Researcher: A tyrosine sits among leucines and isoleucines on the helical face of our target, an RNA-binding protein from Cyanobacteriota. We start from an 84-residue minibinder.

Target: MTSDTKLQRGQQWLEKLMKLSGLPSKVDARGNGDGYWLTIDASELTPEQISTTIGANGRVLDSIQYLANSILNIGKSDEEQAAYTVELNGYRLERQEELRERARQIAEQVRSSGEEREIASLSSAERRQMHTFLKEDGDLETFSQGQEPNRHLVVRLRG

Starting binder: MSRRSRKKLREAIRLMQPFFREDVRDYNREDRERALKRIERAKKLAREFLEETEGDPEVPEHVREMARIMLRFLDALAEEIRRQ

Modelled complex:
């Protein structure tokens, strides 16, 4: 299965989902180094429709993405599978920027105080992303503690 | 999440797959009847998944929200089929 076919399948799937959900929107499908990106065209949606499709903390957009990866890959061989990302209105990029800035702030706090910090209320994916950001400088270590939904990230100076 | 709940969600997803490949406007009467039965089976499984996993801290909320989206999609699809 070609990259072009995987893009077309994702695009068509998401456009059909949006249409039947009462949100007629085009989908731009593009491949990149991280997989296949399906971007819902926000210009056809009202601000309320955009907010609803993203949901609190991106929950709805994440759900749409999970469904895409479940439906489009079920029964496919490893070569035929594709990793899809669903984007709307720059949400994923803005969220990444927010987490990066939060990581920067927490790193500064840990460095200046010498005391460890705990970060709660992050999803598993967000904890992984924060770990990546905080690891960049080499002077910090991070690890997760606790059980969901109370699992949190601990950040401290590397000994 | 329990093995039983995972199987229900997976089966509901499997039941939905053809509707993204097929054009329901091409269905004859027999196709429409089979599709509506298939839709009801998928909805039942998704509802059972939601009932069984309510309050379960090991089931991520975005997975439960996915099941709700599946139900809304299936309702819309059934309505489209019935209009024909």
């Amino acid at each position: 299965m070609t990259s072009d076919t995987k893009l077309q399948r994702g695009q068509q799937w998401l456009e059909k989902l949006m249409k039947l959900s009462g949100l007629p929107s085009k989908v731009d499908a593009r491949g990149n180094g991280d997989g296949y990106w399906l971007t819902i065209d926000a210009s056809e949606l009202t601000p309320e429709q955009i907010s609803t499709t993203i949901g609190a903390n991106g929950r709805v957009l994440d759900s749409i993405q999970y469904l895409a990866n479940s439906i489009l890959n079920i029964g496919k061989s490893d070569e035929e599978q594709a990793a899809y990302t669903v984007e709307l209105n720059g949400y994923r990029l803005e969220r990444q920027e927010e987490l990066r800035e939060r990581a920067r702030q927490i790193a500064e706090q840990v460095r200046s105080s010498g005391e460890e910090r705990e970060i709660a209320s992050l999803s598993s994916a967000e904890r992984r992303q924060m770990h990546t950001f905080l690891k960049e400088d080499g002077d910090l270590e991070t690890f997760s503690q606790g059980q969901e939904p109370n699992r949190h990230l601990v950040v401290r100076l590397r000994g | 999440m329990s093995r039983r709940s995972r199987k229900k969600l997976r089966e509901a997803i499997r039941l939905m797959q053809p509707f993204f490949r097929e054009d329901v406007r091409d269905y004859n009467r027999e196709d429409r009847e089979r599709a509506l039965k298939r839709i009801e089976r998928a909805k039942k499984l998704a509802r059972e998944f939601l009932e069984e996993t309510e309050g379960d801290p090991e089931v991520p909320e975005h997975v439960r929200e996915m099941a709700r989206i599946m139900l809304r999609f299936l309702d819309a699809l059934a309505e489209e089929i019935r209009r024909q």

How do they meet?

Modeller: The binder's first and third helices lie against that face, around target Tyr66, Leu67 and Ile71. Every structure and binding outcome here is computed, not measured. Each step mutates the reference, meaning the best design so far, and is compared with it.

Researcher: Is Pro57→Ile + Met66→Phe bad news for binding?

Modeller: Yes, very bad news in the prediction, with no reliable bound structure. Binder Met66 rests against target Tyr66 and Leu67, while loop residue Pro57 only grazes target Pro149. A rigid ring may not fit there, but either mutation could be responsible.

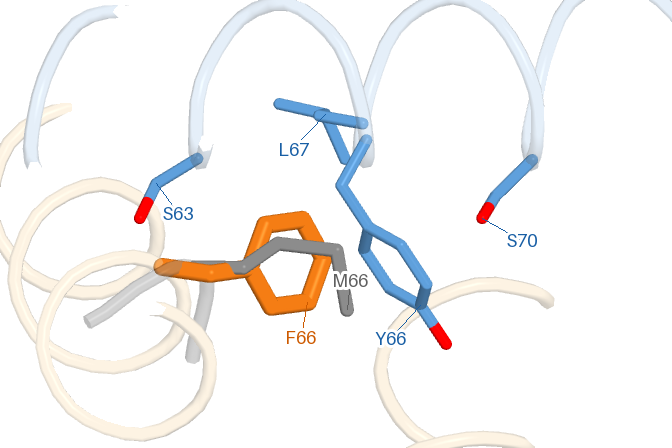
Met66→Phe near target Ser63, Tyr66, Leu67 and Ser70, with the old side chain gray, the new one orange and target residues blue. Dashes in these pictures mark polar contacts in a single prediction; the text follows the consensus of the predictions, so the two can differ.

Researcher: Does Leu71→Ile make this a weaker binder?

Modeller: Not weaker, just equivalent by prediction. Neither side chain at this third-helix position keeps contact with the target.

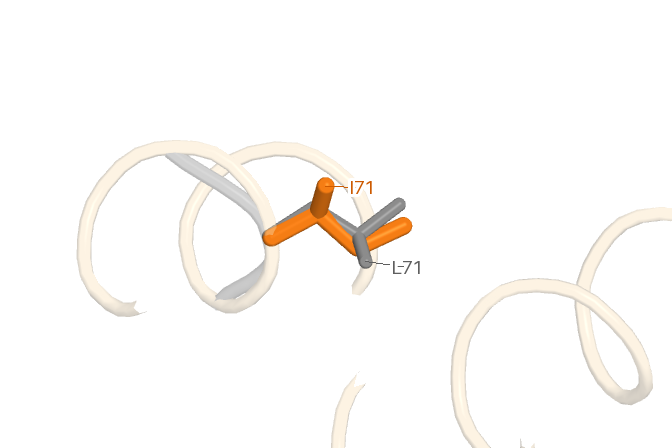
Leu71→Ile, with no target residue close enough to draw.

Researcher: Does Lys37→Ala weaken binding?

Modeller: No, predicted binding looks unaffected. The mutation removes a charge from the binder's second helix, where neither residue engages the target.

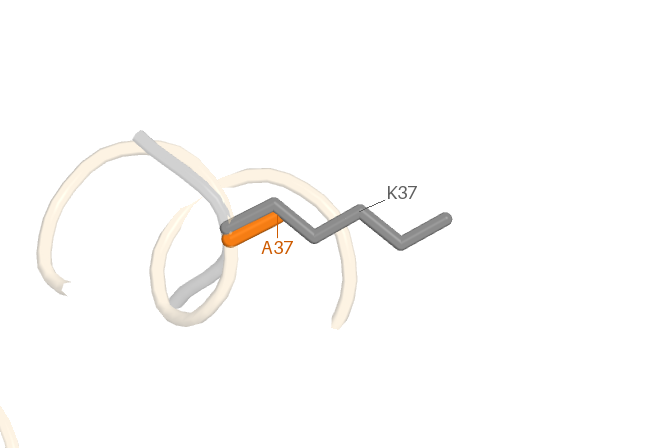
Lys37→Ala, with no target residue in range.

Researcher: Is Glu58→Asn bad news?

Modeller: No, the predicted news is neutral. This binder loop position has no lasting target contact either way. Binder Arg10 gains contact with target Ile74, without evident benefit.

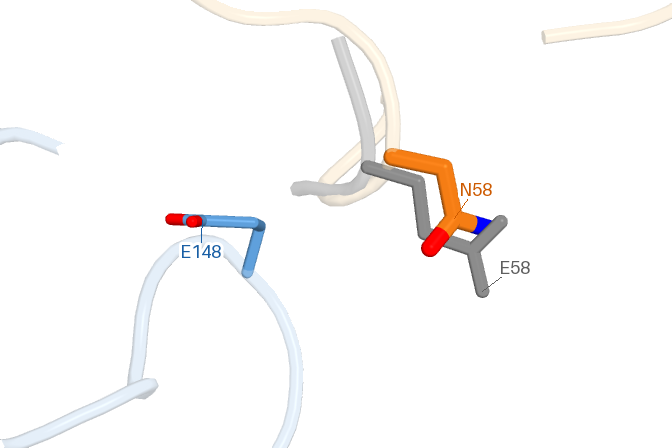
Glu58→Asn, shown with target Glu148.

Researcher: What would you expect Arg32→Gln to do to binding?

Modeller: Probably nothing. Both residues stay clear of the target on the binder's second helix. The starting design remains the reference.

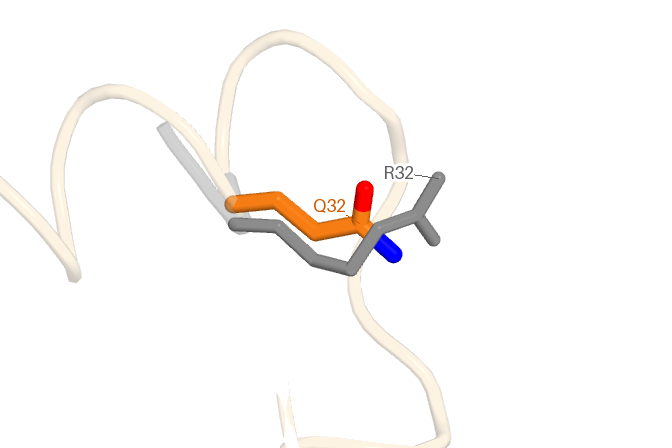
Arg32→Gln, with no target residue near enough to show.

Researcher: Is Val63→Met bad for binding?

Modeller: Yes, the prediction is worse. Valine on the binder's third helix sits against target Tyr66, which methionine only brushes. A compact, branched side chain probably supports the ring better. Binder Arg25 also approaches target Lys19, a potentially repulsive pairing.

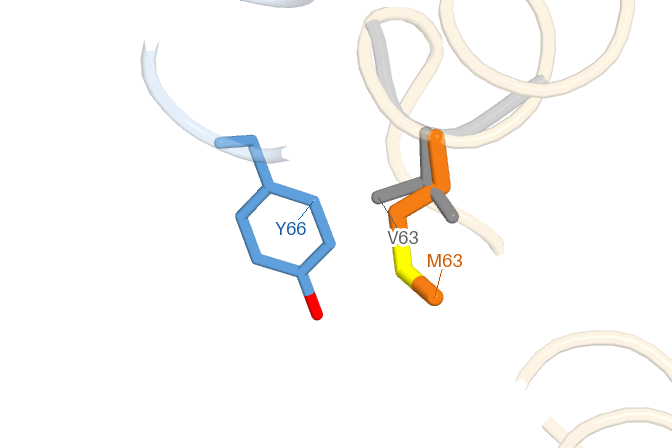
Val63→Met beside target Tyr66.

Researcher: Does Phe20→Arg + Glu61→Arg give a weaker binder?

Modeller: Yes, a far weaker one is predicted, and its placement is uncertain. Binder Phe20, on the first helix, nestles against target Trp13 and Ile71, while Glu61, on the third, touches target Arg59. Charge on that hydrophobic patch could hurt, as could two neighbouring arginines. This step cannot separate them.

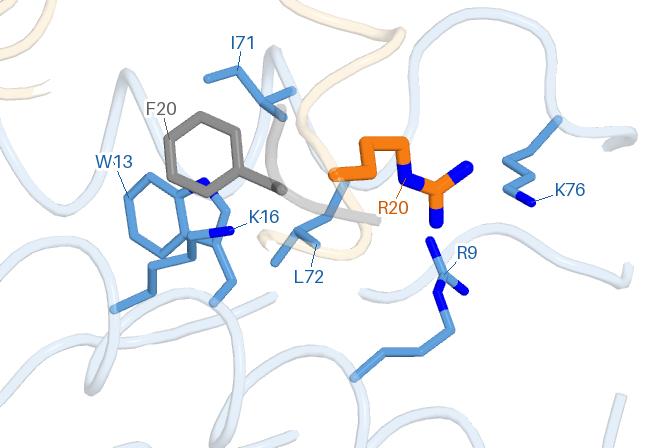
Phe20→Arg laid onto the earlier design's pose, with target residues including Trp13, Lys16 and Ile71.

Researcher: Does Met66→Trp + Leu77→Trp weaken binding?

Modeller: Yes, sharply in the prediction, leaving no trustworthy complex. Both tryptophans land on the binder's third helix, where Met66 meets target Tyr66 and Leu67, and Leu77 skims target Leu20. Crowding is plausible at either position.

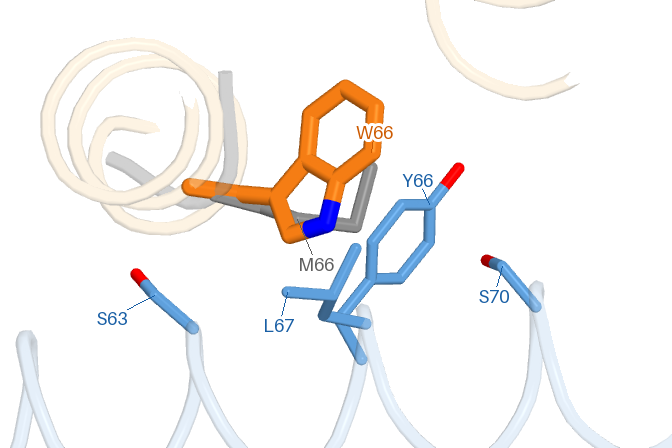
Met66→Trp among target Ser63, Tyr66, Leu67 and Ser70.

Researcher: Is Met70→Arg bad news?

Modeller: Yes, predicted binding suffers badly, and no convincing arrangement emerges. Binder Met70 covers target Leu67 from the third helix. Arginine would probably bury a charge against that leucine with nothing to compensate it.

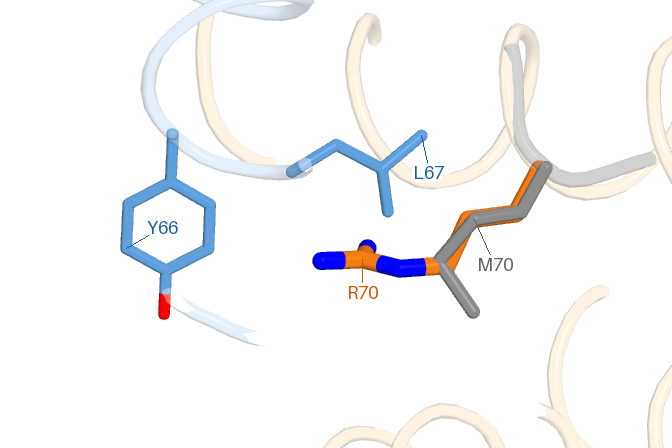
Met70→Arg near target Tyr66 and Leu67.

Researcher: What should Ile13→Leu do to binding strength?

Modeller: Strengthen it, by prediction. Both side chains reach from the binder's first helix to target Ser70 and Ile71, and binder Met16 now touches that isoleucine too. Leucine suits helices better and branches farther from the backbone, which may improve the fit. This becomes the reference.

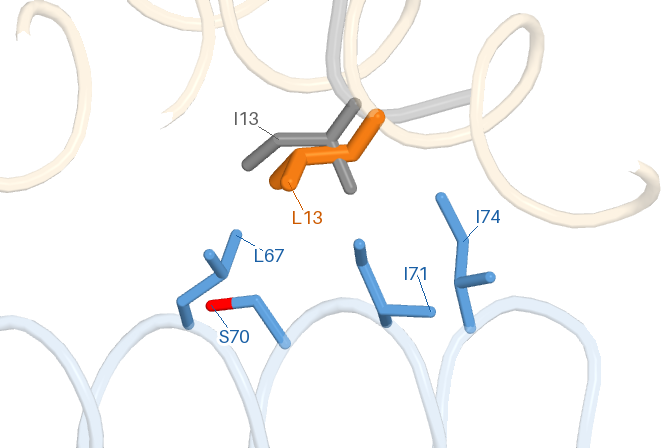
Ile13→Leu facing target Leu67, Ser70, Ile71 and Ile74.

Researcher: Is Arg21→Glu bad news for the binder?

Modeller: No, the prediction is very good news. Arginine at the end of the binder's first helix has no stable partner, whereas glutamate forms a salt bridge with target Arg9. Binder Phe20 also gains contact with target Leu17, and binder Glu65 with target Arg59. The charge pairing probably helps outweigh the loss of binder Gln17's hydrogen bonds to the backbone of target Ile71 and Ile74. The reference now carries Leu13 and Glu21.

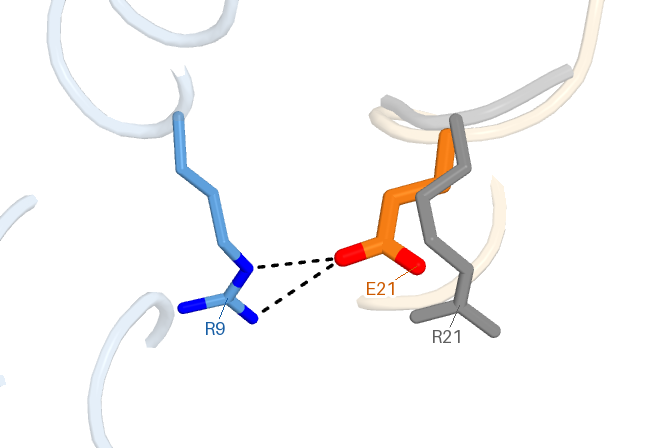
Arg21→Glu beside target Arg9.

Researcher: Does Leu77→Asn make it a weaker binder?

Modeller: Yes, a weaker one is predicted. Both binder residues only graze target Leu20, so that contact explains little. Asparagine is polar and poorly suited to helices, and may unsettle this edge. Binder Arg25 again nears the similarly charged target Lys19.

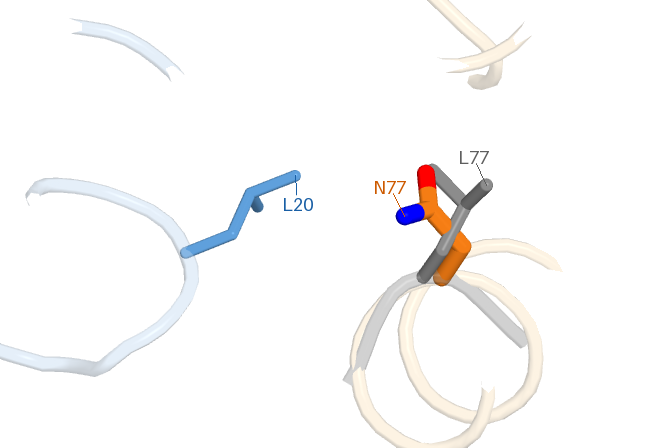
Leu77→Asn near target Leu20.

Researcher: Does Leu77→Val weaken binding?

Modeller: No, computed binding is about the same. Valine keeps the faint contact with target Leu20, though binder Phe20 loses touch with target Lys16. Compared with asparagine, this suggests that being nonpolar matters more here than exact shape. The reference keeps Leu77.

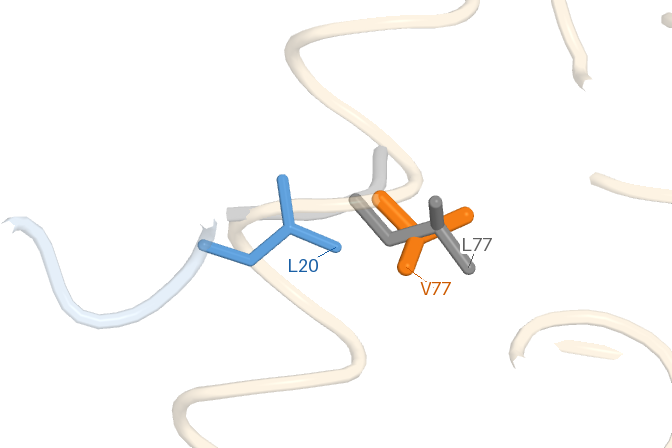
Leu77→Val near target Leu20.

Researcher: Is Glu65→Lys + Met66→Leu bad news?

Modeller: Yes, predicted binding falls steeply, with no dependable docking. Binder Glu65 lies against target Arg59, Val60 and Ser63, so lysine could be repelled by the arginine. Leucine might also fit poorly against target Tyr66 and Leu67. Neither effect is isolated.

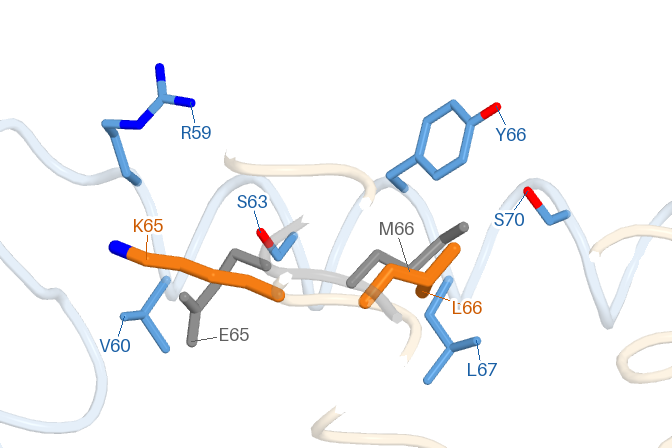
Glu65→Lys + Met66→Leu, with target Arg59, Val60, Ser63, Tyr66, Leu67 and Ser70.

Researcher: What would you expect from Glu61→Phe?

Modeller: Probably no change in binding. The ring lies against target Arg59 as glutamate does, so a negative charge seems dispensable here. Binder His62 gains packing with target Ser63, while binder Glu65 loses target Arg59 and Val60. The reference stays.

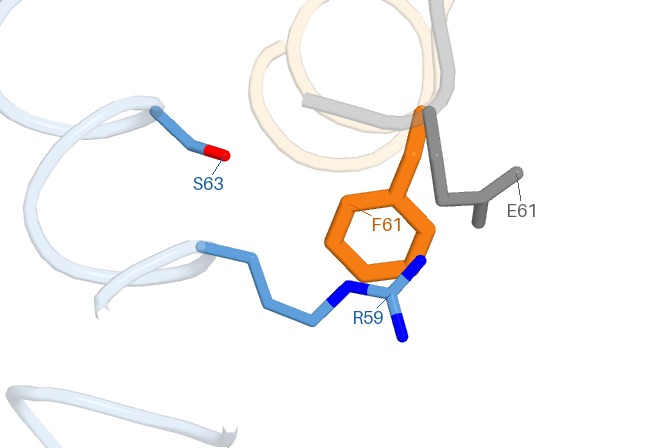
Glu61→Phe near target Arg59 and Ser63.

Researcher: Is Met66→Ala + Phe73→Ile bad for binding?

Modeller: No, the prediction is good news. Both third-helix side chains shrink, yet reach further partners. Binder Ala66 keeps target Tyr66 and Leu67 and adds Ser63, while binder Ile73 keeps target Leu17 and Leu20 and adds Ser21. This pair joins the reference.

Elsewhere, binder Leu9 meets target Tyr66, binder Ile69 shifts from target Ser63 to Leu67, and binder Leu77 settles onto target Leu20. Binder Met16 loses target Ile71, and binder His62 loses target Tyr66. Less bulk may let the helix seat closer, though neither mutation can be credited alone.

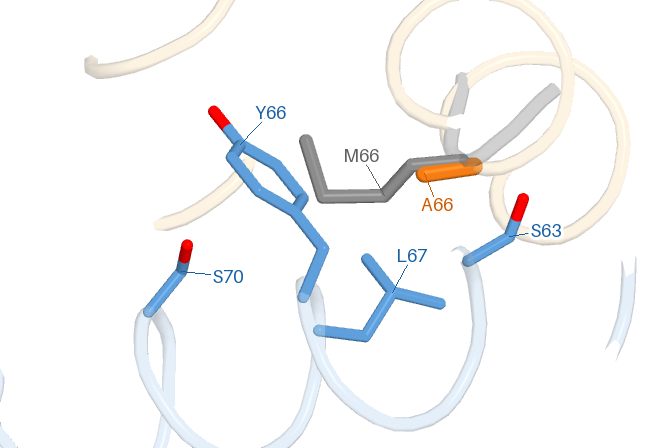
Met66→Ala among target Ser63, Tyr66, Leu67 and Ser70.

Researcher: Does Glu65→Met leave a weaker binder?

Modeller: Not weaker, just equivalent in the prediction. The binder's glutamate touches target Val60 and Ser63, and methionine keeps only the serine. Neither the charge nor the valine contact appears essential.

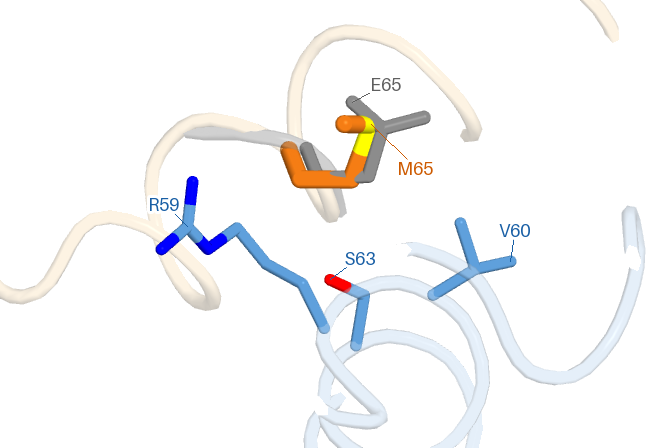
Glu65→Met near target Arg59, Val60 and Ser63.

Researcher: Does Glu61→Trp weaken binding?

Modeller: No, predicted binding looks unaffected. Tryptophan keeps target Arg59 and adds Val60, while contact with target Ser63 is gained by binder His62 and lost by binder Ala66. The position seems to have room for a large ring but gains little from one.

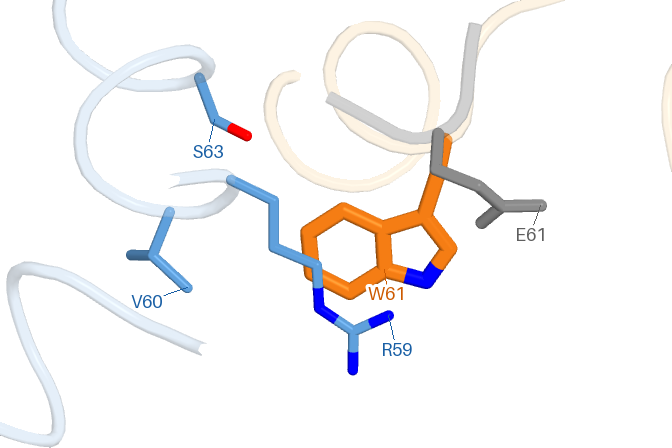
Glu61→Trp near target Arg59, Val60 and Ser63.

Researcher: Which design is best overall?

Modeller: The one with Ile13→Leu + Arg21→Glu + Met66→Ala + Phe73→Ile. It is predicted to bind far better than the start, with a confidently modelled interface.

Final binder: MSRRSRKKLREALRLMQPFFEEDVRDYNREDRERALKRIERAKKLAREFLEETEGDPEVPEHVREAARIMLRILDALAEEIRRQ

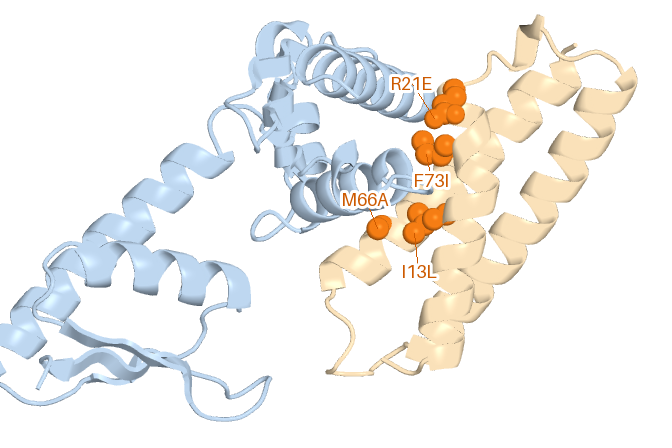
The whole final complex, with the target pale blue, the binder pale orange and side chains that differ from the start as orange spheres.

Researcher: What does this target want from a binder?

Modeller: The predictions favor a close-fitting hydrophobic face with a matching charge at its edge. On the binder's first helix, that means Leu13 against target Ser70 and Ile71, aromatic Phe20 against target Trp13 and Leu17, and acidic Glu21 paired with target Arg9. The backbone of binder Phe19 and Glu22 also hydrogen-bonds to target Lys16.

On the third helix, they favor compact Val63 against target Tyr66, nonpolar Met70 over target Leu67, the smaller Ala66 and Ile73 as a pair, and leucine or valine at 77 near target Leu20. Binder positions 61 and 65 accept some uncharged replacements without gain.

They argue against arginine at binder position 70, methionine at 63 and asparagine at 77. Larger or branched residues at 66, tryptophan at 77 and positive charges at 20, 61 or 65 also look risky, though that evidence comes only from paired mutations.